A binder for this site on the bacterial flagellar secretion chaperone FliS faces a mixed chemical problem. The largely helical surface sets leucine, methionine and exposed glycines beside aspartates and arginines, so an antibody must cover greasy patches while finding partners for charges of both signs. All structures and binding effects described here are predicted by computation, not measured in a laboratory.

Target: MAFRKKGLASYGEVSIQAGTAYADSVQLIQMLFDGLIDSLSAAEGQVERNEIEAKGQSLSRATRILLGLQGSLDIEKGGEIAANLADLYDYCTRRLMHANLKNDLEAIQEVKRLISEVREAWAQVPELLQQQQVASVG

Starting antibody Fv: VH: QVQLQESGPGLVKPSETLSLTCAVSGYSISSGVNWGWIRQPPGKGLEWIGSILHSGSTIYNPSLKSRVTISVDTSKNQFSLKLSSVTAADTAVYYCAGQGSGDLTFSNWGQGTLVTVSS VL: QSVLTQPPSVSAAPGQKVTISCSGSSSNIGLFFVSWYQQLPGTAPKRLIYDDSLRPSGIPDRFSGSKSGTSATLGITGLQTGDEADYYCGTFDLKIPNVFGGGTKLEIK

Computed backbone of the complex, before any changes:
């Protein structure tokens, strides 16, 4: 697993560093995570219902959003965190390509879990950045 | 069948605040959909103003960000737009629209309301 | 100036076909999906295409969409006089999250 939390203090630092890993706004990235999770959830249900054409469309959307997330990364500012996220998104893309070819429900669910962990950490970034700014000033 | 309807003053004086409300019917505004405002100056194209995400966060067109506030009133199933310090350049038809959280496109549009900025 | 570039107008006779182009960049069309909207005279926009090529329910298959690189195309076959409208492409952009093209007026002659 390319992304992992190690504890409360380490979690705070990782979340703040993750916020600097992207060139784009926190809200734009949140929209992309929401759309990715929605697309994966649709694909999950479509595989369960054997809706193969619809599943391919949903996984194509998920893959395109992953490329957008990867394209939004700022490697220079984000350093190791941006590089780890890029590796994670590349892994997820390969897993979804496999899932699309094999109708592999477990692969879809794996990617959904991984992205959900990143999305949860991302949702805390505005609060953590505010806390970091107050601590730096004071 | 989701329906959106804009309302608000059709005439606003320069330097004042344009204020519009979008009433949503046939669908709960607190569901997992985003909500947006788009405007169109007479005879011109569409310009996205901003959206409020189902999480409650807002995202605005950078060209308008300093003057825009979008908010939601879940008790009335409505969302609103405020645009401060208006000028004649803000004269436009204002549309509200639903924005899908998955496809991120504007699927349901209100009828639009013309707001004229004039002395 | 629109982030997405469309021709200002196109024209064709009834029954013919037409294409409307939308040119963007690697920060928008190159990364994200394209949608198309039809605006009949005096009406609100209506979504014709999403996810580059998918039609919402009720949109006839003579409307089609495609994307290649940083450009997208709306195709309309079997043109009818009721197709006379303004057509807009839309997509996400890394700097202006939701962008529209300048619009293309379709004239049926």
């Amino acid at each position: 697993m390319a992304f992992r939390k190690k504890g409360l203090a380490s979690y705070g630092e990782v979340s703040i560093q993750a916020g600097t890993a992207y060139a784009d706004s926190v809200q734009l990235i949140q929209m992309l995570f929401d759309g990715l999770i929605d697309s994966l959830s649709a694909a999950e249900g479509q595989v369960e219902r054997n809706e193969i054409e619809a599943k391919g469309q949903s996984l194509s959307r998920a893959t395109r959003i992953l490329l957008g997330l990867q394209g939004s990364l700022d490697i220079e500012k984000g350093g190791e965190i941006a590089a780890n996220l890029a590796d994670l998104y590349d892994y997820c893309t390969r897993r979804l390509m496999h899932a699309n070819l094999k109708n592999d429900l477990e692969a879809i669910q794996e990617v959904k879990r991984l992205i959900s962990e990143v999305r949860e950490a991302w949702a805390q970034v505005p609060e953590l950045l505010q806390q970091q700014q107050v601590a730096s000033v004071g | 069948q989701v329906q959106l309807q804009e309302s608000g003053p059709g005439l606003v004086k320069p330097s004042e605040t344009l204020s519009l409300t979008c009433a949503v019917s046939g669908y709960s505004i607190s569901s997992g959909v985003n909500w947006g405002w788009i405007r169109q100056p007479p005879g011109k194209g569409l310009e996205w103003i901003g959206s409020i995400l189902h999480s409650g966060s807002t995202i605005y067109n950078p060209s308008l960000k300093s003057r825009v506030t979008i908010s939601v009133d879940t008790s009335k199933n409505q969302f609103s737009l405020k645009l401060s310090s208006v000028t004649a350049a803000d004269t436009a038809v204002y549309y509200c629209a639903g924005q899908g959280s998955g496809d991120l496109t504007f699927s349901n549009w209100g009828q639009g309301t013309l707001v004229t900025v004039s002395s | 100036q629109s982030v997405l570039t469309q021709p200002p107008s196109v024209s064709a006779a009834p029954g013919q076909k037409v294409t409307i182009s939308c040119s963007g960049s690697s920060s928008n069309i190159g990364l994200f999906f394209v949608s198309w909207y039809q605006q009949l005279p005096g009406t609100a926009p209506k979504r014709l295409i999403y996810d580059d090529s998918l039609r919402p329910s009720g949109i006839p298959d003579r409307f089609s969409g495609s994307k290649s690189g940083t450009s997208a195309t709306l195709g309309i076959t079997g043109l009818q006089t009721g197709d006379e409208a303004d057509y807009y492409c839309g997509t996400f952009d890394l700097k202006i999250p939701n962008v529209f093209g300048g619009g293309t007026k379709l004239e049926i002659k």

HC and LC mark the antibody's heavy and light chains, each numbered sequentially. At the start, HC Leu53, HC Ile59 and LC Phe92 cover target Met31, while LC Asp51 and Asp52 pair with target Arg61 and Arg64. Each mutant is made from the running best and compared with it.

Q: What does HC Leu53Tyr/LC Phe32Met/LC Phe33Met, in CDR-H2 and CDR-L1, do to the starting design?

A: Predicted binding is weaker, and the mutant is dropped. HC Tyr53 still covers target Met31, but LC Met32 loses the ring's packing on target Leu32 and Gly68, and LC Met33 lets go of target Ile65. Flexible chains may cover this surface less well than rings, though no edit is isolated.

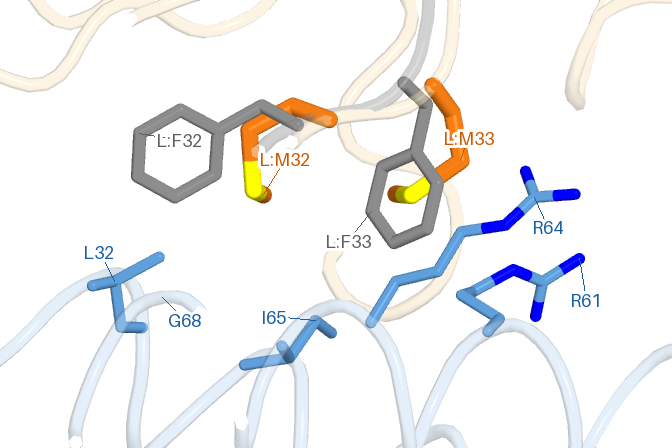
LC Phe32Met and Phe33Met near target Leu32, Arg61, Arg64, Ile65 and Gly68, with old side chains gray, new ones orange and target residues blue. In every panel, a dashed line is a polar contact in that particular model; the text follows the consensus of the predictions, so the two can differ.

Q: How does HC Leu53Arg/LC Pro97Gly, in CDR-H2 and CDR-L3, fare?

A: The pair is predicted to impair binding and is set aside. HC Arg53 trades packing on target Met31 for a salt bridge with target Asp34, while LC Gly97 only grazes target Leu28, which proline covered. The new charge pair apparently cannot repay the lost hydrophobic contact.

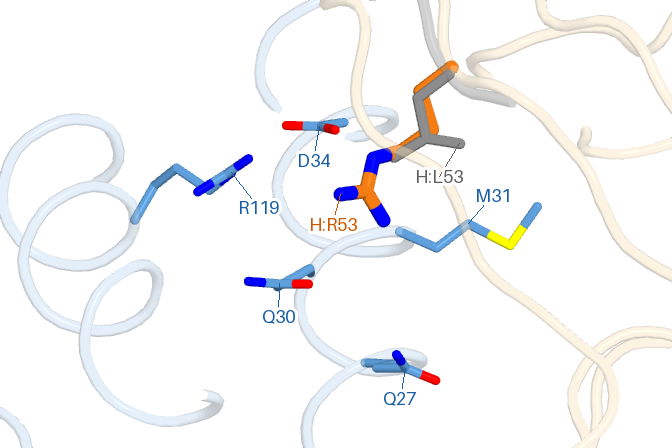
HC Leu53Arg near target Gln30, Met31 and Asp34, with the old binder laid onto the new pose.

Q: What follows from HC His54Arg/Gly102Ser, in CDR-H2 and CDR-H3?

A: Predicted binding is stronger, making this the running best. Both old residues only brushed the target. HC Arg54 now lies against target Asp34 and forms a salt bridge with Asp38, and HC Ser102 hydrogen-bonds to target Arg61. Either or both may help, since each adds a polar partner without giving up packing.

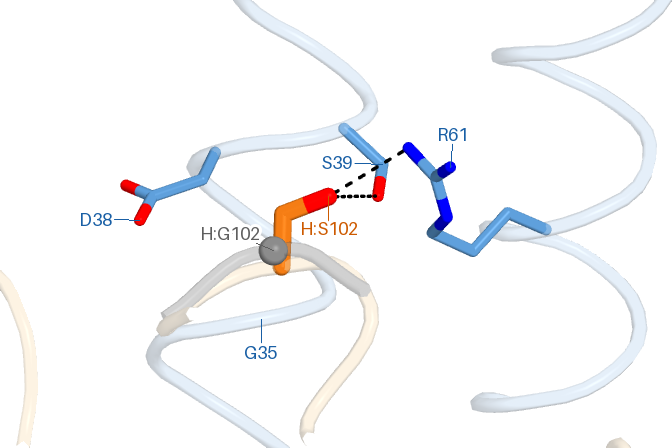
HC Gly102Ser among target Gly35, Asp38, Ser39 and Arg61.

Q: What about HC Asn34Asp/Ile59Leu, in CDR-H1 and CDR-H2?

A: Predicted binding weakens, so neither edit stays. HC Leu59 covers target Gln27, Leu28 and Met31 just as isoleucine did. HC Asp34, however, replaces a neutral side chain at the edge of target Met31 with a negative charge near the target's own Asp34, making repulsion a plausible cause.

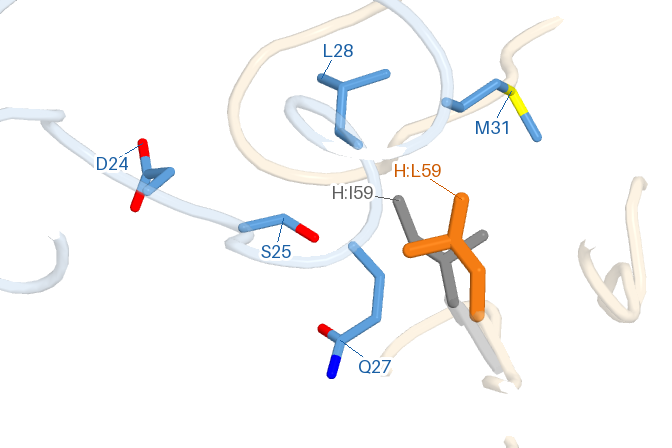
HC Ile59Leu beside target Gln27, Leu28 and Met31.

Q: Where does HC Ser57Asn/LC Leu31Trp, in CDR-H2 and CDR-L1, lead?

A: Predicted binding is about the same, and the running best stands. HC Asn57 hydrogen-bonds to target Gln27, and LC Trp31 lies over target Gly68 and Gly71. These gains may be offset by lost hydrogen bonds, from the LC Leu31 backbone to target Arg64 and from HC Ser55 to target Gln30.

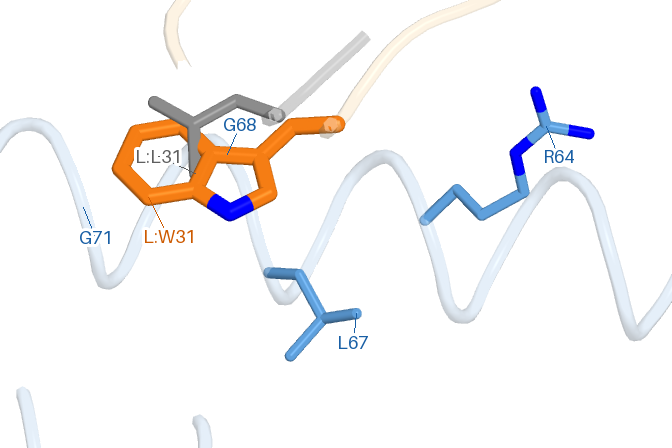
LC Leu31Trp near target Arg64, Leu67, Gly68 and Gly71.

Q: What is the effect of HC Arg54Lys/HC Gln99Met/LC Leu94Glu, in CDR-H2, CDR-H3 and CDR-L3?

A: This mutant is predicted to impair binding and is discarded. HC Lys54 keeps the salt bridge to target Asp38, and HC Met99, like glutamine, only skims target Met31. LC Glu94 loses leucine's packing on target Ser72, suggesting that a charge suits this uncharged patch poorly.

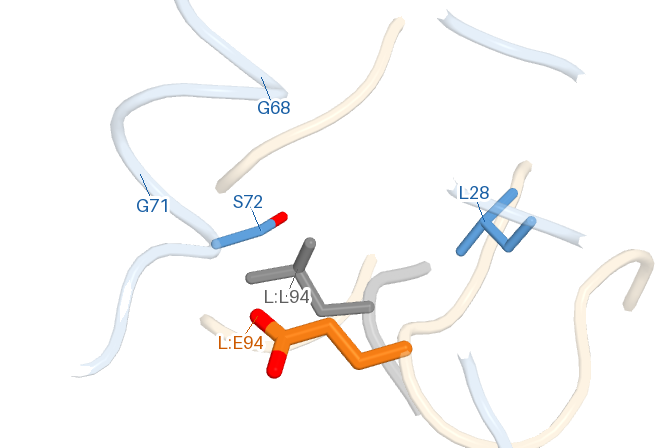
LC Leu94Glu near target Leu28, Gly71 and Ser72.

Q: How does HC Ser57Gly/LC Leu94Phe, in CDR-H2 and CDR-L3, compare?

A: It is predicted to improve binding and becomes the running best. LC Phe94 keeps target Ser72 and also reaches Ile29, Leu32 and Gly68, as a broad ring can where the target's side chains are small or greasy. HC Gly57, like the serine, makes little contact, but could contribute through loop shape.

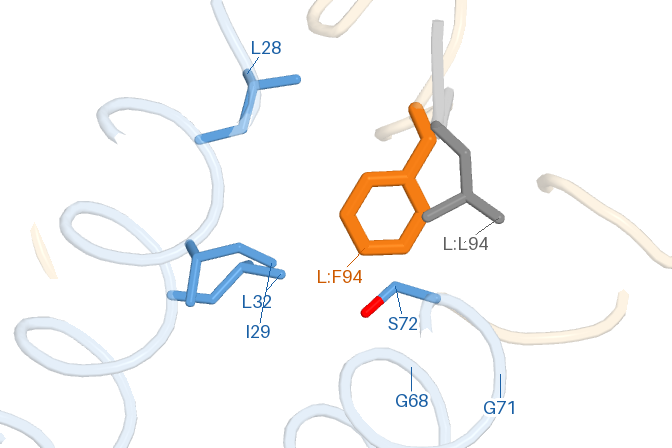
LC Leu94Phe among target Ile29, Leu32, Gly68 and Ser72.

Q: What happens with HC Gly57Asn/LC Phe33Glu, in CDR-H2 and CDR-L1?

A: Predicted binding is far weaker, and the mutant is dropped. HC Asn57 gains a hydrogen bond to target Gln30. LC Glu33 forms a salt bridge with target Arg64, but the ring's packing on Arg64 and Ile65 disappears, as does the bridge from LC Asp52. The glutamate may merely displace an existing partner.

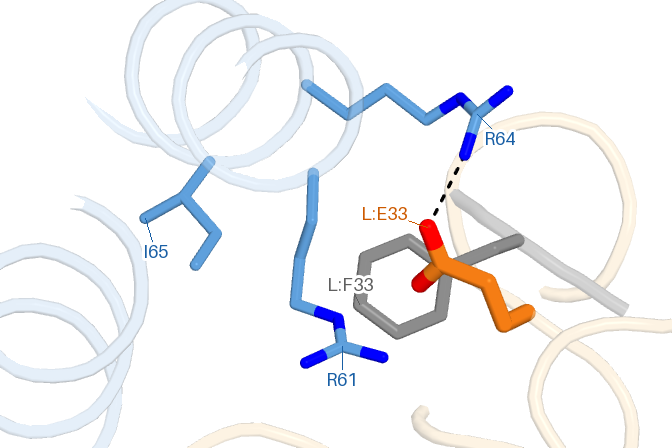
LC Phe33Glu beside target Arg61, Arg64 and Ile65.

Q: What comes of LC Gly30Met/Phe33Met, both in CDR-L1?

A: Predicted binding hardly changes, so neither is adopted. LC Met30 brushes target Arg64, where glycine had no steady contact. LC Met33 loses target Ile65 but still lies along Arg61 and Arg64. This hints that the first mutant suffered more from its other edits.

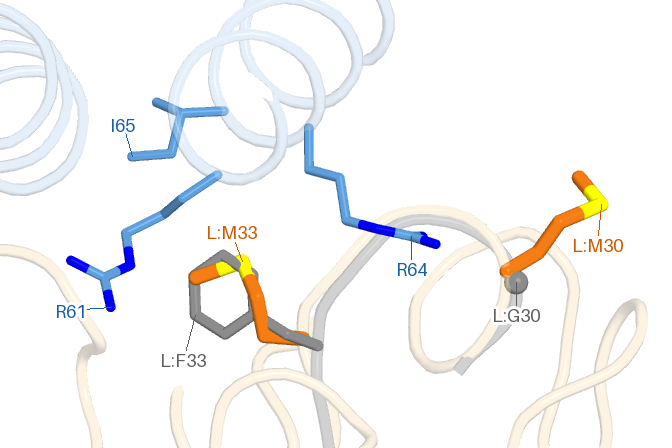
LC Gly30Met and Phe33Met near target Arg61, Arg64 and Ile65.

Q: How does HC Gly57Arg/LC Leu31Tyr, in CDR-H2 and CDR-L1, turn out?

A: Predicted binding is weaker, leaving the running best in place. HC Arg57 reaches target Gln30 and the Ala123 backbone, while LC Tyr31 swaps a backbone hydrogen bond to target Arg64 for packing on Leu67, Gly68 and Gly71. HC Ser102 and LC Phe94 lose some packing, so the added bulk may unsettle the fit elsewhere.

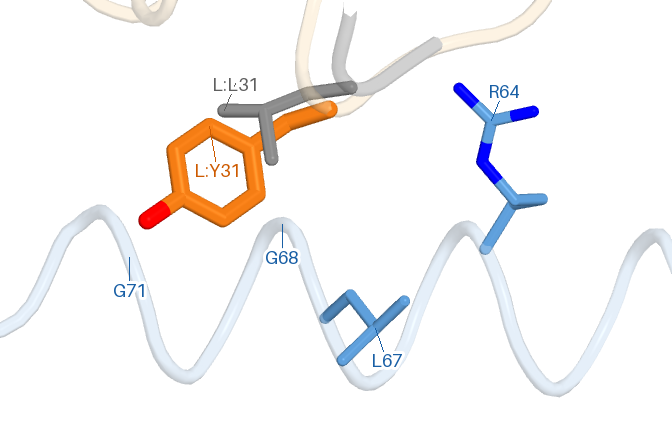
LC Leu31Tyr near target Arg64, Leu67, Gly68 and Gly71.

Q: What does LC Leu31Thr/Phe92Leu/Pro97Ala, in CDR-L1 and CDR-L3, do?

A: The trio is predicted to improve binding and is carried forward. LC Leu92 rests on target Met31, whereas phenylalanine lay against Leu32. LC Thr31 loses the backbone bond to target Arg64, and LC Ala97 only grazes target Leu28. Meanwhile HC Ile59 gains target Ala23 and framework HC Pro62 gains Ala21. Smaller side chains may let the antibody settle against this target loop, though the credit cannot be divided.

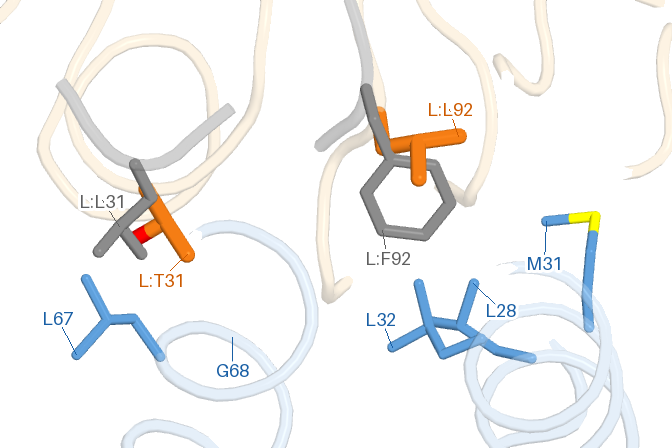
LC Phe92Leu and Leu31Thr near target Met31, Leu32, Leu67 and Gly68.

Q: What about HC Ser102Asn/LC Asp51His/LC Lys95Trp, in CDR-H3, CDR-L2 and CDR-L3?

A: It is predicted to impair binding severely and is discarded. HC Asn102 lacks serine's hydrogen bonds to target Ser39 and Arg61, and LC His51 forfeits the salt bridge to Arg61. LC Trp95 keeps target Tyr22 but loses Ala21 and a backbone hydrogen bond with Ala23. The packing that replaces these polar links seems a poor substitute.

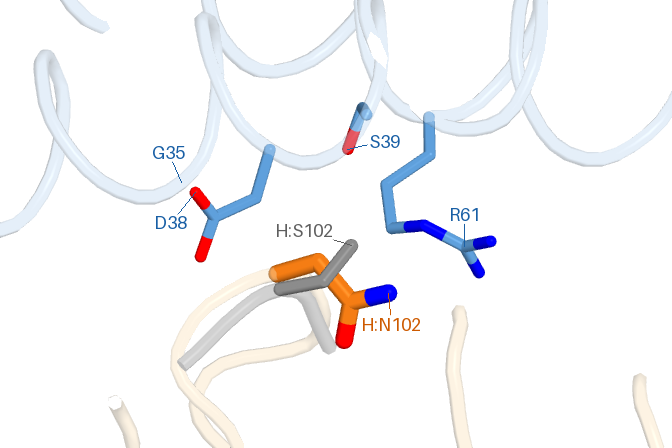
HC Ser102Asn among target Asp38, Ser39 and Arg61.

Q: Where does HC Gly57Ser/LC Thr31Leu, restoring starting residues in CDR-H2 and CDR-L1, lead?

A: Predicted binding weakens, so glycine and threonine stay. HC Ser57 makes little contact and LC Leu31 gains packing on target Gly71, but HC Leu53 slips off target Gln27 and HC Ile59 off target Ala23. At least one of the smaller residues seems to help, perhaps through the overall fit.

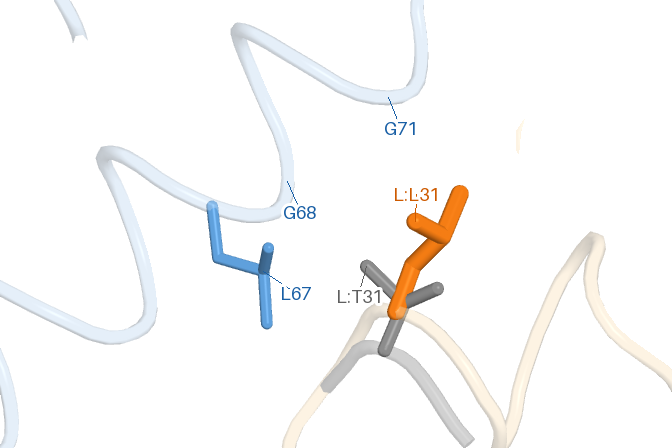
LC Thr31Leu beside target Leu67, Gly68 and Gly71.

Q: What results from HC Ser102Asp/LC Phe94Ile, in CDR-H3 and CDR-L3?

A: Predicted binding is weaker, and both edits are dropped. HC Asp102 trades serine's hydrogen bonds for a salt bridge with target Arg61, but also presses against target Asp38, a like charge. LC Ile94 leaves target Ser72 for Asp24, and HC Arg54 loses its bridge to target Asp34. Either edit could be responsible.

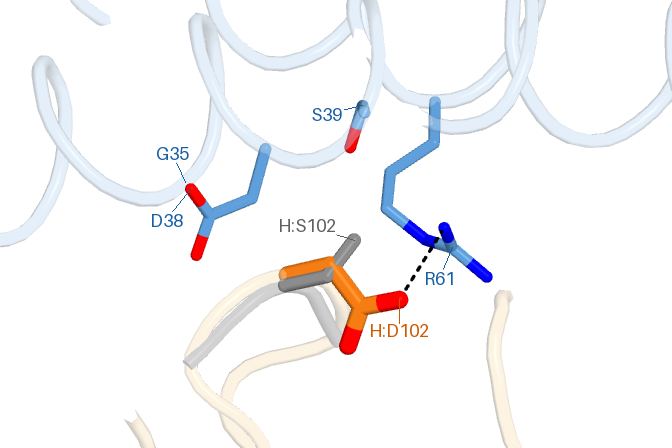
HC Ser102Asp among target Asp38, Ser39 and Arg61.

Q: How does LC Tyr50Gln/Asp52Leu, in the framework and CDR-L2, fare?

A: The pair is predicted to impair binding and is not kept. Neither new residue touches the target steadily, whereas LC Tyr50 grazed target Arg61 and LC Asp52 paired with target Arg64. HC Ser102 also loses its hydrogen bonds. Removing an acid from beside the arginines is a likely cost.

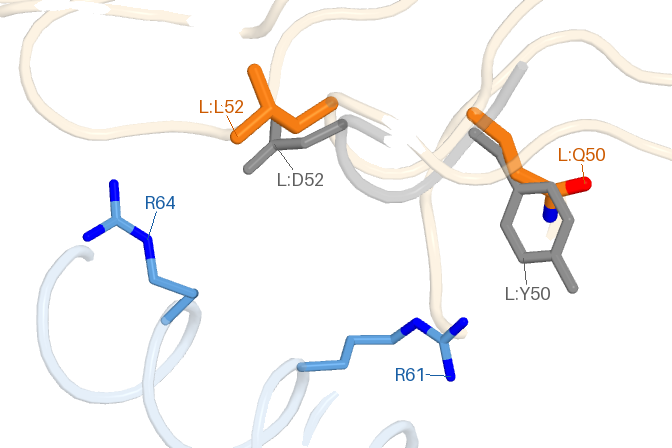
LC Tyr50Gln and Asp52Leu near target Arg61 and Arg64.

Q: What happens with HC Thr58Gln/LC Phe33Asp, in CDR-H2 and CDR-L1?

A: Predicted binding stays about level, and the running best is retained. HC Gln58, like threonine, only skims target Gln27. LC Asp33 gives up packing on target Arg61 but forms a salt bridge with Arg64, perhaps an even trade. Unlike the earlier glutamate, it leaves the LC Asp52 bridge intact, so an acid here is not necessarily harmful.

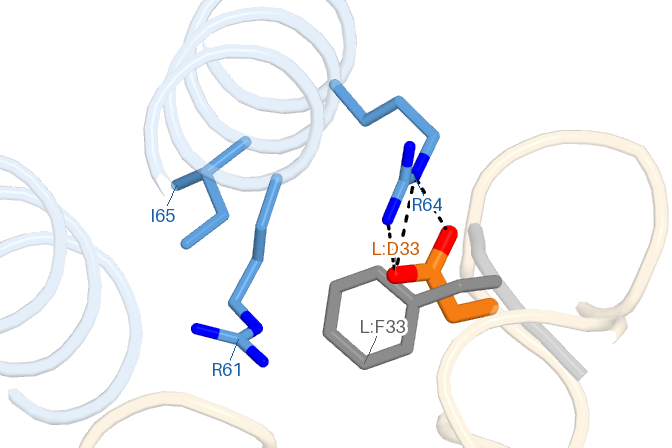
LC Phe33Asp beside target Arg61, Arg64 and Ile65.

Q: What is the effect of HC Asp103Glu/LC Tyr50Leu, in CDR-H3 and the framework?

A: Predicted binding is essentially unchanged, so neither is adopted. The longer HC Glu103 packs against target Arg61 without forming a salt bridge, and LC Leu50 grazes Arg61 as tyrosine did. Both positions appear peripheral.

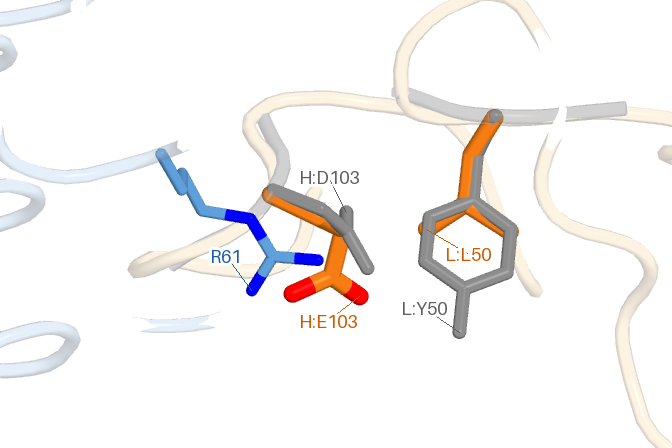
HC Asp103Glu and LC Tyr50Leu beside target Arg61.

The overall best carries HC His54Arg/Ser57Gly/Gly102Ser and LC Leu31Thr/Phe92Leu/Leu94Phe/Pro97Ala. Its predicted binding is far stronger than the starting design's, and its interface is modelled with confidence.

Final design: VH: QVQLQESGPGLVKPSETLSLTCAVSGYSISSGVNWGWIRQPPGKGLEWIGSILRSGGTIYNPSLKSRVTISVDTSKNQFSLKLSSVTAADTAVYYCAGQGSSDLTFSNWGQGTLVTVSS VL: QSVLTQPPSVSAAPGQKVTISCSGSSSNIGTFFVSWYQQLPGTAPKRLIYDDSLRPSGIPDRFSGSKSGTSATLGITGLQTGDEADYYCGTLDFKIANVFGGGTKLEIK

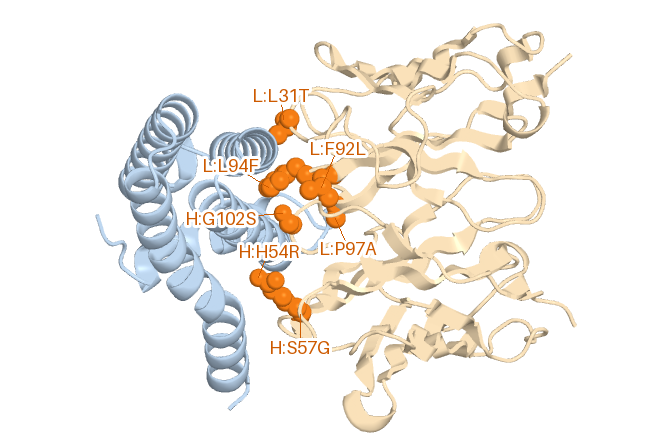
The final complex, with the target pale blue, the binder pale orange and side chains that differ from the start as orange spheres.

For this target, the predictions favor hydrophobic cover on the uncharged surface: HC Leu53, HC Leu104 and LC Leu92 on target Met31, HC Ile59 on Leu28, LC Phe32 on Leu32 and Gly68, and LC Phe94 on Ser72. HC Pro62 and LC Lys95 hold the target's Ala21 to Ala23 loop.

Around that core they favor matched polar partners: a positive side chain at HC 54 for target Asp34 and Asp38, acids at LC 51 and 52 for target Arg61 and Arg64, and small hydroxyls at HC 101 and 102 for target Asp38, Ser39 and Arg61. Small residues are favored at HC 57 and LC 31, while LC 33 tolerates several chemistries.

Because the edits came in groups, the cautions are inferences. The predictions argue against placing acids near the target's aspartates, removing the acids that face its arginines, exchanging hydrophobic cover for charge at HC 53 or LC 94, and adding bulk that gains local contact at the expense of the wider fit.